The starting design is a nanobody of 119 residues, modelled against a DUF732 domain-containing protein from Nocardia. The target sequence may represent just one domain of that protein.

Target: EAPERPQPVPTEAVPPADTSGLSAKDKRFLDELAKQGITPSTPDIALSIGAYVCQGTAAGASDQDLMTFVNAMAGSDPSFDPSKMPVEKAGQIYITTARATYCQ

Starting nanobody: QVQLVESGGGLVQAGGSLRLSCAASGSSFTTLAEGWYRQAPGKQRELVATIIGGVRIMYADSVKGRFTISRDNAKNTVYLQMNSLKPEDTAVYYCRHLVRRGGEYEFYWGQGTQVTVSS

Co-folded model of the target and the binder:
């Protein structure tokens, strides 16, 4: 492929996150993100990232395989401030936290 | 650098439609995310719709089913089709790209285009 787009893990559309009925797992993931300094502008953005990480992890993706796409998603959050945290750090927090909580 | 030019905003009656366009120009960059954000008077800027990595689409709940984001790779242009417009959709709409250039992540915004939905 000629374009320098990221190499996404299988990217079949993750169903839109369930919007109003946050599960206990959803809440744990969001809470752990907040402890690490990630406060998404809406739960939907964070849950979409978590789902991507879990789908990729189930398909055998490494952190490196996921990183560029996760960084792009984290950086797309309107509340994300690159002057306060590098987007690469935010992306790693998402990957690590999702695997520890959301993907379980 | 990267330049983004929005077009297609305007005044429309509730229930109507508009299509926004955002053409990206520049060299030596890889687009990682592209999308639309809006800011209504007195409110914080919010995500409307975004395409991540050219394949994953996210929408704000308030626009799901009414707005559709798409892209034309040949024209390096992203579109927002806005149907069933409501007065609550009134805002300045901004195109935004997250790109990678020389190993760095860079954020670019358009100047914004006004969308006004009259009741």
């Amino acid at each position: 492929e000629a374009p320098e787009r990221p190499q996404p893990v299988p990217t079949e559309a993750v169903p839109p996150a369930d919007t109003s009925g946050l599960s206990a797992k959803d809440k744990r993931f969001l809470d752990e993100l907040a402890k690490q300094g990630i406060t998404p502008s809406t739960p939907d953005i964070a849950l979409s990232i978590g789902a991507y990480v879990c789908q990729g992890t189930a398909a055998g993706a490494s952190d490196q395989d996921l990183m560029t796409f996760v960084n792009a998603m984290a950086g797309s959050d309107p509340s994300f401030d690159p002057s306060k945290m590098p987007v690469e750090k935010a992306g790693q927090i998402y990957i690590t936290t999702a695997r520890a909580t959301y993907c379980q | 650098q990267v330049q983004l030019v929005e077009s297609g905003g305007g005044l429309v009656q509730a229930g109507g439609s508009l299509r926004l366009s955002c053409a990206a120009s520049g060299s030596s960059f890889t687009t990682l995310a592209e999308g639309w954000y809006r800011q209504a008077p007195g409110k914080q800027r919010e995500l409307v719709a975004t395409i991540i990595g050219g394949v994953r689409i996210m929408y704000a709940d308030s626009v799901k089913g009414r707005f559709t984001i798409s892209r034309d790779n040949a024209k390096n242009t992203v579109y927002l089709q806005m149907n069933s417009l409501k007065p609550e959709d009134t805002a300045v709409y901004y195109c935004r790209h997250l790109v990678r250039r020389g190993g760095e992540y860079e954020f670019y915004w358009g100047q914004g285009t006004q969308v006004t939905v009259s009741s």

Residues are numbered sequentially along each chain, without an antibody numbering scheme. The structures and outcomes here are all computed, so every effect on binding is a plausible prediction that no experiment has checked.

The nanobody sits across a helical stretch of the target and the loop that follows it. From CDR2, Ile52 rests on target Phe69, Ala72 and Met73, flanked by Val55 on Phe69 and Arg56 on Met73. From CDR3, Arg96 hydrogen-bonds to the backbone of target Gly75, Leu98 lies against Ala72, and Phe107 covers Gly75, Phe80 and Pro82. The nanobody's Tyr105 hydrogen-bonds to target Asn71 and packs against it, Val87 and Glu88.

The framework takes part too: Tyr37 hydrogen-bonds to the backbone of target Ser76, and both Tyr37 and Leu47 meet target Pro78. Framework Asp61 sits near a like charge, target Asp44. Each trial mutates the nanobody and is compared with the baseline, the best design up to that point.

Trial 1 makes the mutation Phe107→Tyr, and the variant ranks worse. The phenylalanine lies against target Gly75, Phe80 and Pro82, whereas the tyrosine variant cannot be placed with confidence. The only addition is a hydroxyl, which suggests that this largely nonpolar patch has either no room or no partner for it.

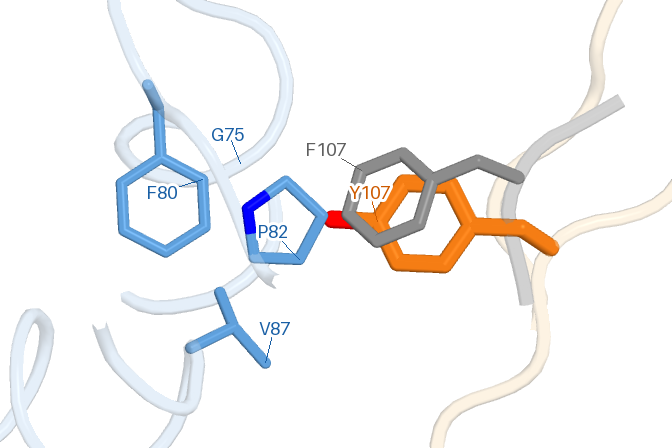
Phe107→Tyr beside target Gly75, Phe80, Pro82 and Val87, with the old side chain in gray, the new one in orange and target residues in blue. These views use one predicted model apiece and draw its polar contacts as dashes; the text goes by what most predictions agree on, which may be fewer bonds.

Trial 2 combines Leu32→Ile, Gly53→Asn and Arg100→Leu, which together are predicted to boost binding. The pose shifts, and in CDR1 Ile32 packs against target Thr68 and Ala72, which leucine only grazed. Asn53 similarly turns glycine's marginal contact with target Phe69 into real packing. Arg100 had only brushed Thr68, and Leu100 makes no consistent contact. A closer fit along the helix is a reasonable explanation, though no single mutation can take the credit. All three enter the baseline.

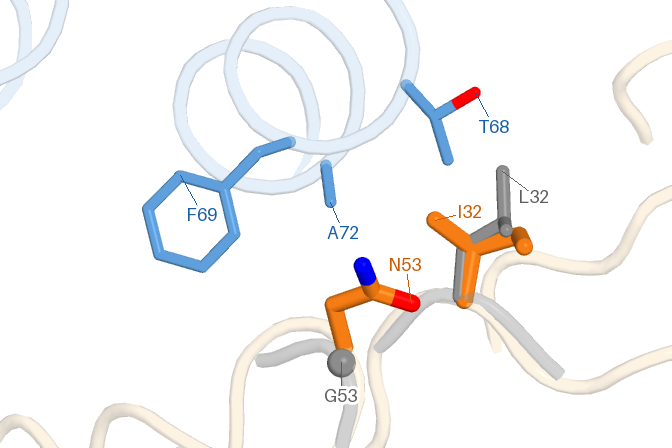
Leu32→Ile and Gly53→Asn near target Thr68, Phe69 and Ala72, with the earlier binder superposed on the new pose.

In trial 3, Arg56→Gly underperforms badly in silico. Arg56 now packs on both Phe69 and Met73 of the target, and without its side chain no reliable pose emerges. Glycine removes that cover and makes the backbone more flexible, and either could be responsible.

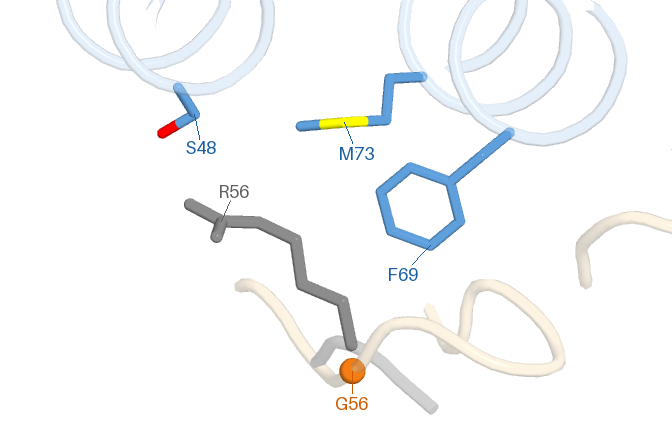
Arg56→Gly near target Ser48, Phe69 and Met73, with the variant superposed on the baseline pose.

Trial 4 tries Ile32→Pro and ranks about level with the baseline. Proline gives up the packing on target Thr68 and only skims Ala72, but the pose moves and framework Leu47 picks up target Ile45. The new contact may offset the loss. Ile32 stays.

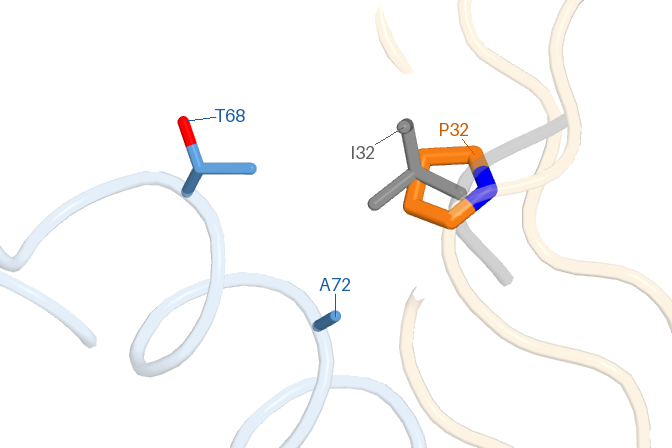
Ile32→Pro beside target Thr68 and Ala72.

Trial 5 brings Val55→Tyr, Arg96→Asn and Glu104→Tyr, and predicted binding falls sharply. In the baseline, Val55 touches target Phe69, Arg96 bonds to the Gly75 backbone, and Glu104 has no stable partner. The variant has no trustworthy pose to inspect. Asparagine may be too short to replace the arginine, or a tyrosine at 55 may crowd Phe69, but the effects cannot be separated.

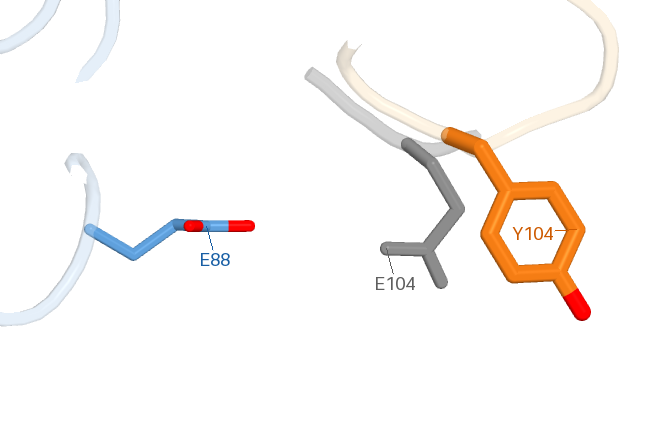
Glu104→Tyr near target Glu88, with the variant superposed on the baseline pose.

With Arg56→His, Tyr105→Phe and Phe107→Ile, trial 6 ranks far worse. Again the complex cannot be modelled confidently. Histidine shortens the side chain lying on target Phe69 and Met73, and phenylalanine lacks the hydroxyl that Tyr105 can offer to target Asn71. Isoleucine replaces a flat ring that, in this baseline, reaches target Val87 as well as Gly75, Phe80 and Pro82. Any of these could contribute.

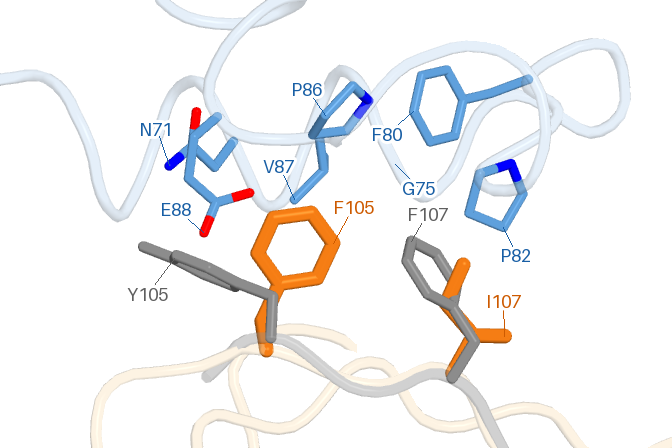
Tyr105→Phe and Phe107→Ile among target Asn71, Gly75, Phe80, Pro82, Val87 and Glu88, with the variant superposed on the baseline pose.

The mutation in trial 7 is Arg96→Ser, which is predicted to diminish binding greatly. Arginine reaches the backbone of target Gly75 with a hydrogen bond, while the serine variant finds no dependable pose. A backbone carbonyl is a natural partner for a guanidinium group, and serine is probably much too short to span the gap. Loss of the same bond could account for trial 5.

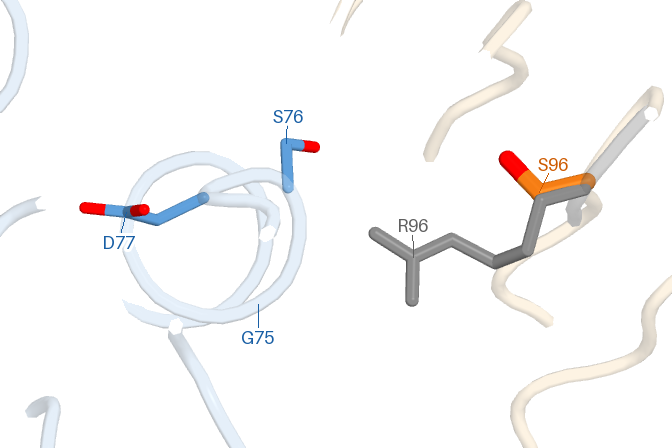
Arg96→Ser near target Gly75, Ser76 and Asp77, with the variant superposed on the baseline pose.

Trial 8 makes Thr50→Val in CDR2 and outperforms the baseline in silico. Both side chains only just reach target Ser76, so although the pose shifts, the contacts do not explain the gain. Valine has nearly the shape of threonine, with a methyl in place of the hydroxyl, and may be easier to bury at this spot. Val50 is carried forward.

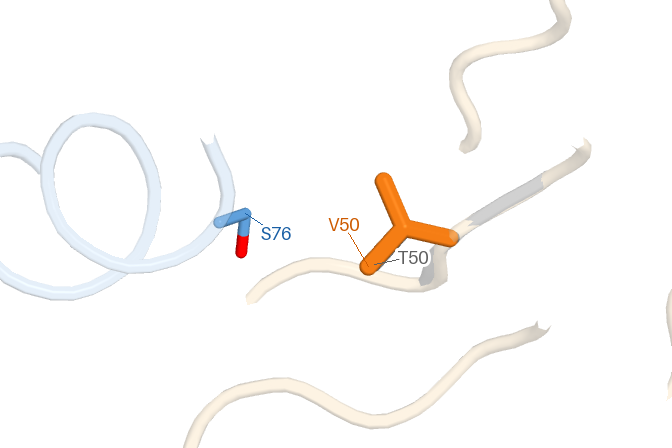
Thr50→Val beside target Ser76, with the earlier binder superposed on the new pose.

In trial 9, Ile32→Phe ranks worse. Isoleucine packs on target Ala72 in the current pose, whereas the ring settles on Thr68. The binder shifts and its Met58 gains a contact with target Met73, evidently without making up the difference. Since proline was tolerated with little contact here, awkward bulk seems a likelier cause than the loss of Ala72.

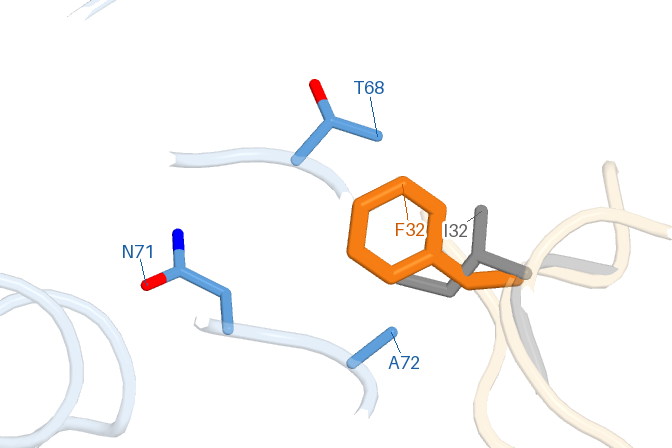
Ile32→Phe near target Thr68, Asn71 and Ala72, with the earlier binder superposed on the new pose.

Trial 10 introduces Asn53→Met, and predicted binding improves. Asparagine packed only on target Phe69; after a shift in pose, methionine covers Thr68 as well. A longer, flexible, nonpolar side chain plausibly suits the aromatic ring and the threonine methyl better than an amide does. Met53 joins the baseline.

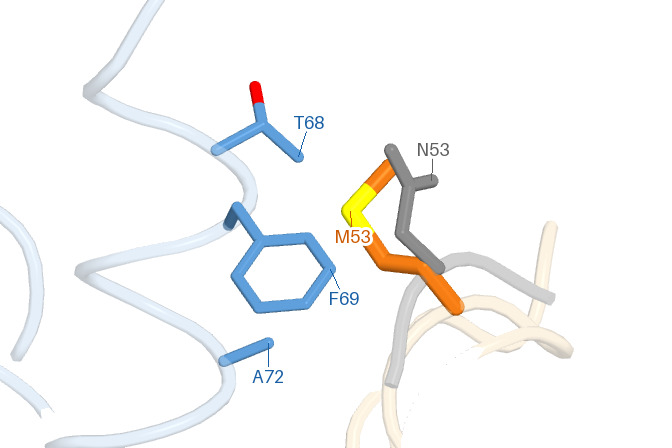
Asn53→Met beside target Thr68, Phe69 and Ala72.

Trial 11, Ile52→Lys, ranks far below the baseline. Ile52 sits in the hydrophobic patch formed by target Phe69, Ala72 and Met73, and the lysine variant yields no convincing pose. The likely problem is the cost of burying a charge among side chains that cannot compensate for it.

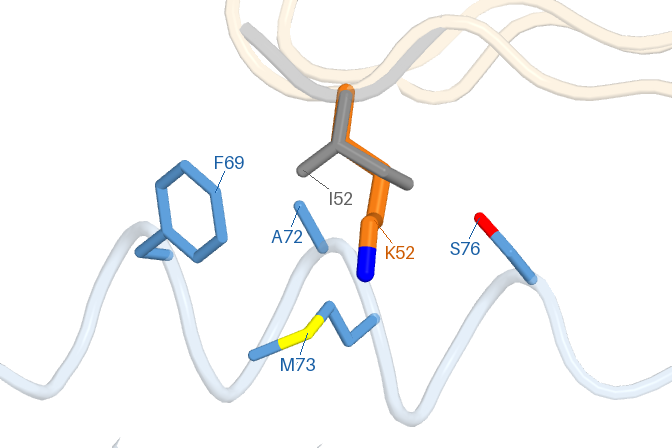
Ile52→Lys near target Phe69, Ala72, Met73 and Ser76, with the variant superposed on the baseline pose.

Trial 12 combines Arg56→Lys, Tyr105→Glu and Phe107→Leu, and underperforms by a wide margin. Lys56 preserves the packing on target Phe69 and Met73. Glu105 also keeps its predecessor's contacts, including the hydrogen bond to target Asn71, but puts a negative charge beside Glu88. Leu107 holds on to target Pro82 and loses Gly75, Phe80 and Val87. Repulsion and reduced packing are the natural suspects, in unknown proportion.

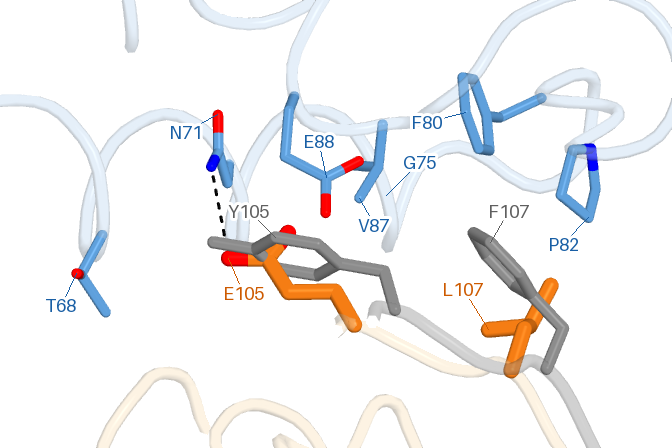
Tyr105→Glu and Phe107→Leu among target Asn71, Gly75, Phe80, Pro82, Val87 and Glu88.

The mutations of trial 13 are Ile32→Asn, Met53→Ile and Tyr108→His, and they are expected to weaken binding severely. The pose becomes too uncertain to read. In the baseline, Ile32 packs on target Thr68 and Ala72, Met53 packs on Thr68 and Phe69, and Tyr108 makes no lasting contact. A polar residue at 32 and a shorter, branched one at 53 might both disturb the fit around Thr68, though an indirect effect of His108 is also possible.

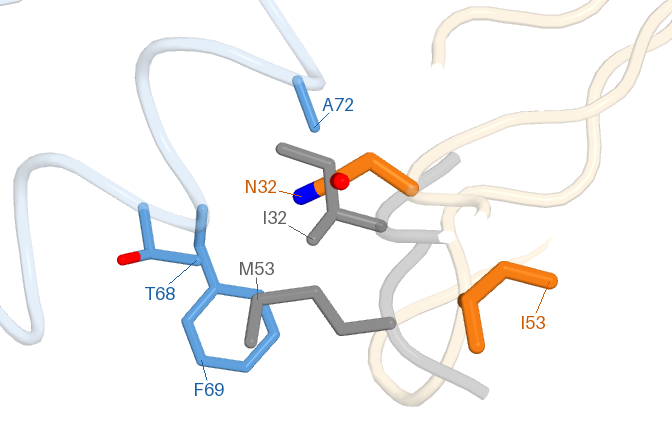
Met53→Ile and Ile32→Asn beside target Thr68, Phe69 and Ala72.

In trial 14, Arg56→Phe leaves the ranking essentially unchanged. The ring packs on target Phe69 and Met73 just as arginine does. Elsewhere, binder Met58 gains target Ile45 and Leu98 gains Ala72, while binder Val50 and Val55 lose their packing on Ser76 and Phe69, respectively. Set beside the glycine result, this suggests that position 56 needs a sizeable side chain more than a positive charge. The baseline keeps Arg56.

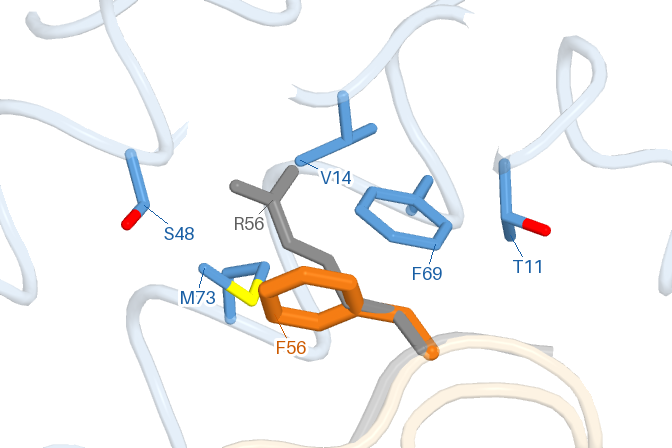
Arg56→Phe near target Ser48, Phe69 and Met73, with the earlier binder superposed on the new pose.

Trial 15 makes Ile32→Met, Arg56→Val and Tyr105→Gln, with a large predicted loss of binding. In the shifted pose, Met32 only brushes target Thr68 and Ala72, while Val56 retains Phe69 and Met73 and adds target Tyr52. Gln105 loses the bond to target Asn71 and the packing around it, leaving a faint touch on Val87, and binder Phe107 also slips off Val87. The most visible damage is in CDR3, but this trial does not isolate it.

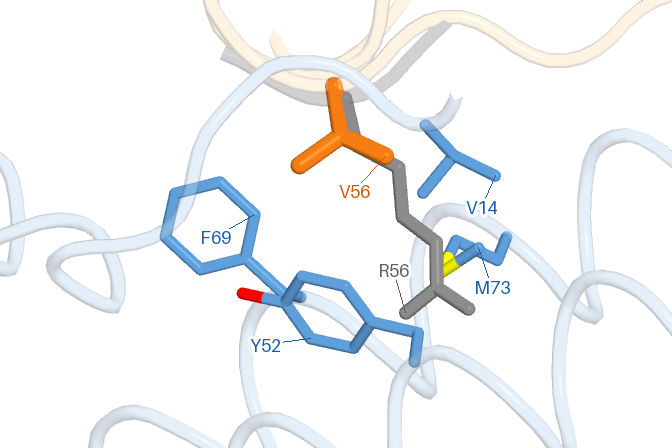
Arg56→Val near target Val14, Tyr52, Phe69 and Met73, with the earlier binder superposed on the new pose.

Trial 16 tests Tyr105→Asp alone, and it ranks far worse. Aspartate still touches target Val87 and Glu88, but no longer packs on Asn71 or hydrogen-bonds to it, and its carboxylate lies close to that of Glu88. Short reach and charge repulsion probably both count. Glutamate showed the same charge conflict in trial 12, where the hydrogen bond survived.

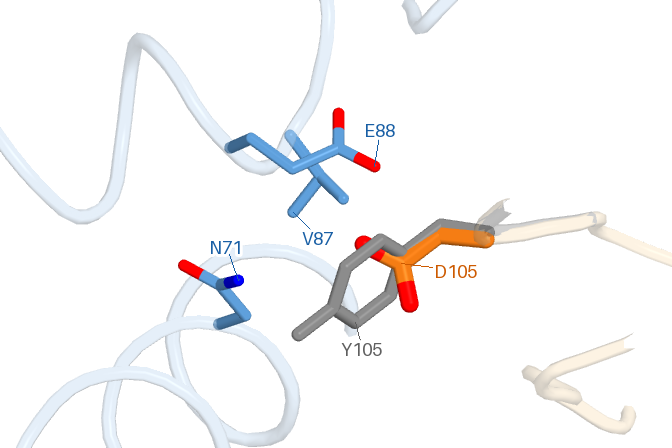
Tyr105→Asp beside target Asn71, Val87 and Glu88, with the earlier binder superposed on the new pose.

In trial 17, Ile32→Leu performs about as well as the baseline in silico. Leucine packs on target Thr68 but lets go of Ala72, which binder Leu98 takes up as the pose adjusts. Ile32 is retained. The tie hints that the gain in trial 2 owed more to the other mutations, although the surroundings have changed since then.

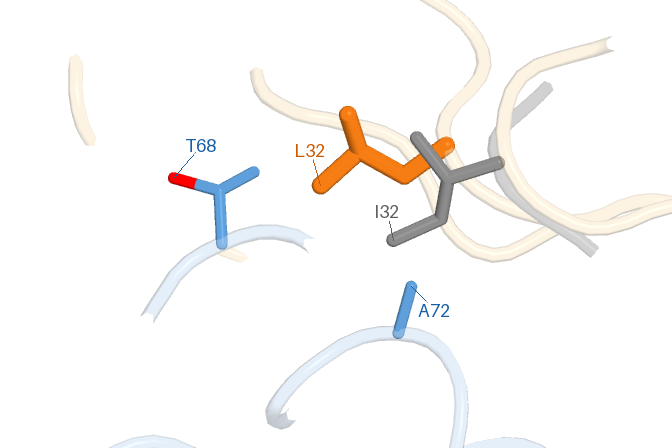
Ile32→Leu beside target Thr68 and Ala72.

Trial 18 combines Ile32→Leu, Val50→Thr and Met53→Gly, and is predicted to diminish binding substantially. Leu32 packs on target Pro6 and Thr68 but not Ala72. Thr50 only grazes target Ser76, against which valine packs in this baseline, and Gly53 swaps firm contact with Thr68 and Phe69 for glancing touches on Arg5, Pro6 and Phe69. Binder Val55 gains target Pro8 and Leu98 gains Ala72, while Phe107 loses Val87. Leu32 alone was neutral, so the return to the starting residues at 50 and 53 is the likelier cause.

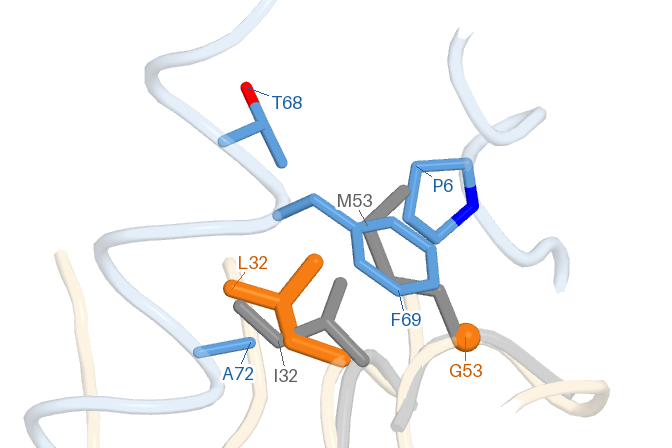
Met53→Gly and Ile32→Leu near target Pro6, Thr68, Phe69 and Ala72, with the earlier binder superposed on the new pose.

Trial 19 brings Ile32→Tyr, Ile52→Val and Tyr105→Asp, and the variant underperforms heavily. Tyr32 trades target Ala72 for Pro6 while keeping Thr68, and Val52 retains Phe69, Ala72 and Met73. Asp105 again loses target Asn71 and sits near the charge of Glu88, packing only on Val87. As the pose moves, binder Leu98 gains Ala72 and Arg56 loses Met73. Asp105 was very costly by itself, so little can be concluded about the other two mutations.

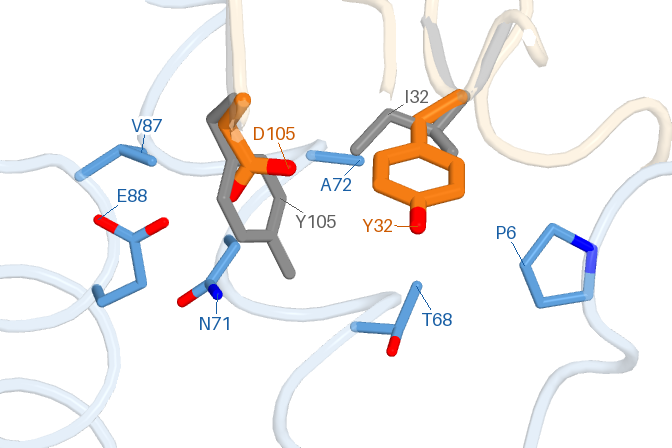
Tyr105→Asp and Ile32→Tyr near target Pro6, Thr68, Asn71, Ala72, Val87 and Glu88, with the earlier binder superposed on the new pose.

The best design overall is the one from trial 10, carrying Leu32→Ile, Thr50→Val, Gly53→Met and Arg100→Leu relative to the start. It ranks far better than the starting nanobody, and its interface is predicted with confidence.

Final nanobody: QVQLVESGGGLVQAGGSLRLSCAASGSSFTTIAEGWYRQAPGKQRELVAVIIMGVRIMYADSVKGRFTISRDNAKNTVYLQMNSLKPEDTAVYYCRHLVLRGGEYEFYWGQGTQVTVSS

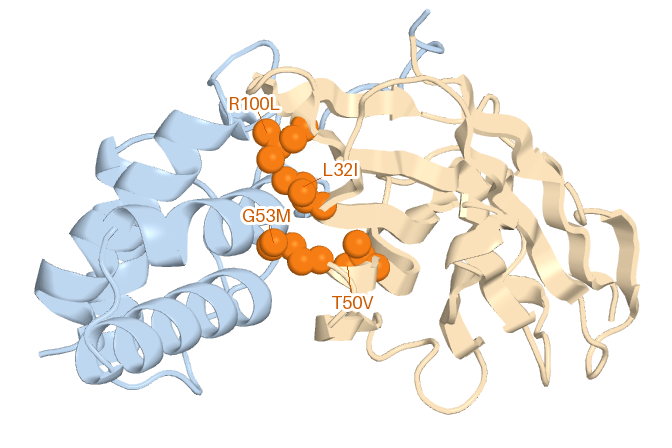
The whole final complex, with the target in pale blue, the binder in pale orange and the side chains that differ from the start as orange spheres.

The predictions favor a binder that covers the target's Thr68, Phe69, Ala72 and Met73 with nonpolar surface. On the nanobody, that means a hydrophobic residue such as isoleucine at 52, methionine at 53, and a substantial side chain at 56, where arginine and phenylalanine serve about equally. Valine is preferred to threonine at 50, next to target Ser76. Position 32 is more forgiving, accepting isoleucine, leucine or proline, though phenylalanine fares worse.

In CDR3, the modelled interface favors keeping Arg96 for the target's Gly75 backbone, Tyr105 for Asn71, Val87 and Glu88, and Phe107 for the patch around Phe80 and Pro82. The framework adds support that no trial probes: Tyr37 and Leu47 hold the target's Ser76 to Pro78 stretch, while Gln44, Arg45, Tyr94 and Trp109 meet its N-terminal loop at Arg5, Pro6 and Val9. The like-charge pairing of binder Asp61 with target Asp44 also remains untested.

The changes the predictions argue against are lysine at 52, glycine at 56, a short side chain at 96, an acidic residue at 105 facing target Glu88, and even an added hydroxyl on the ring at 107.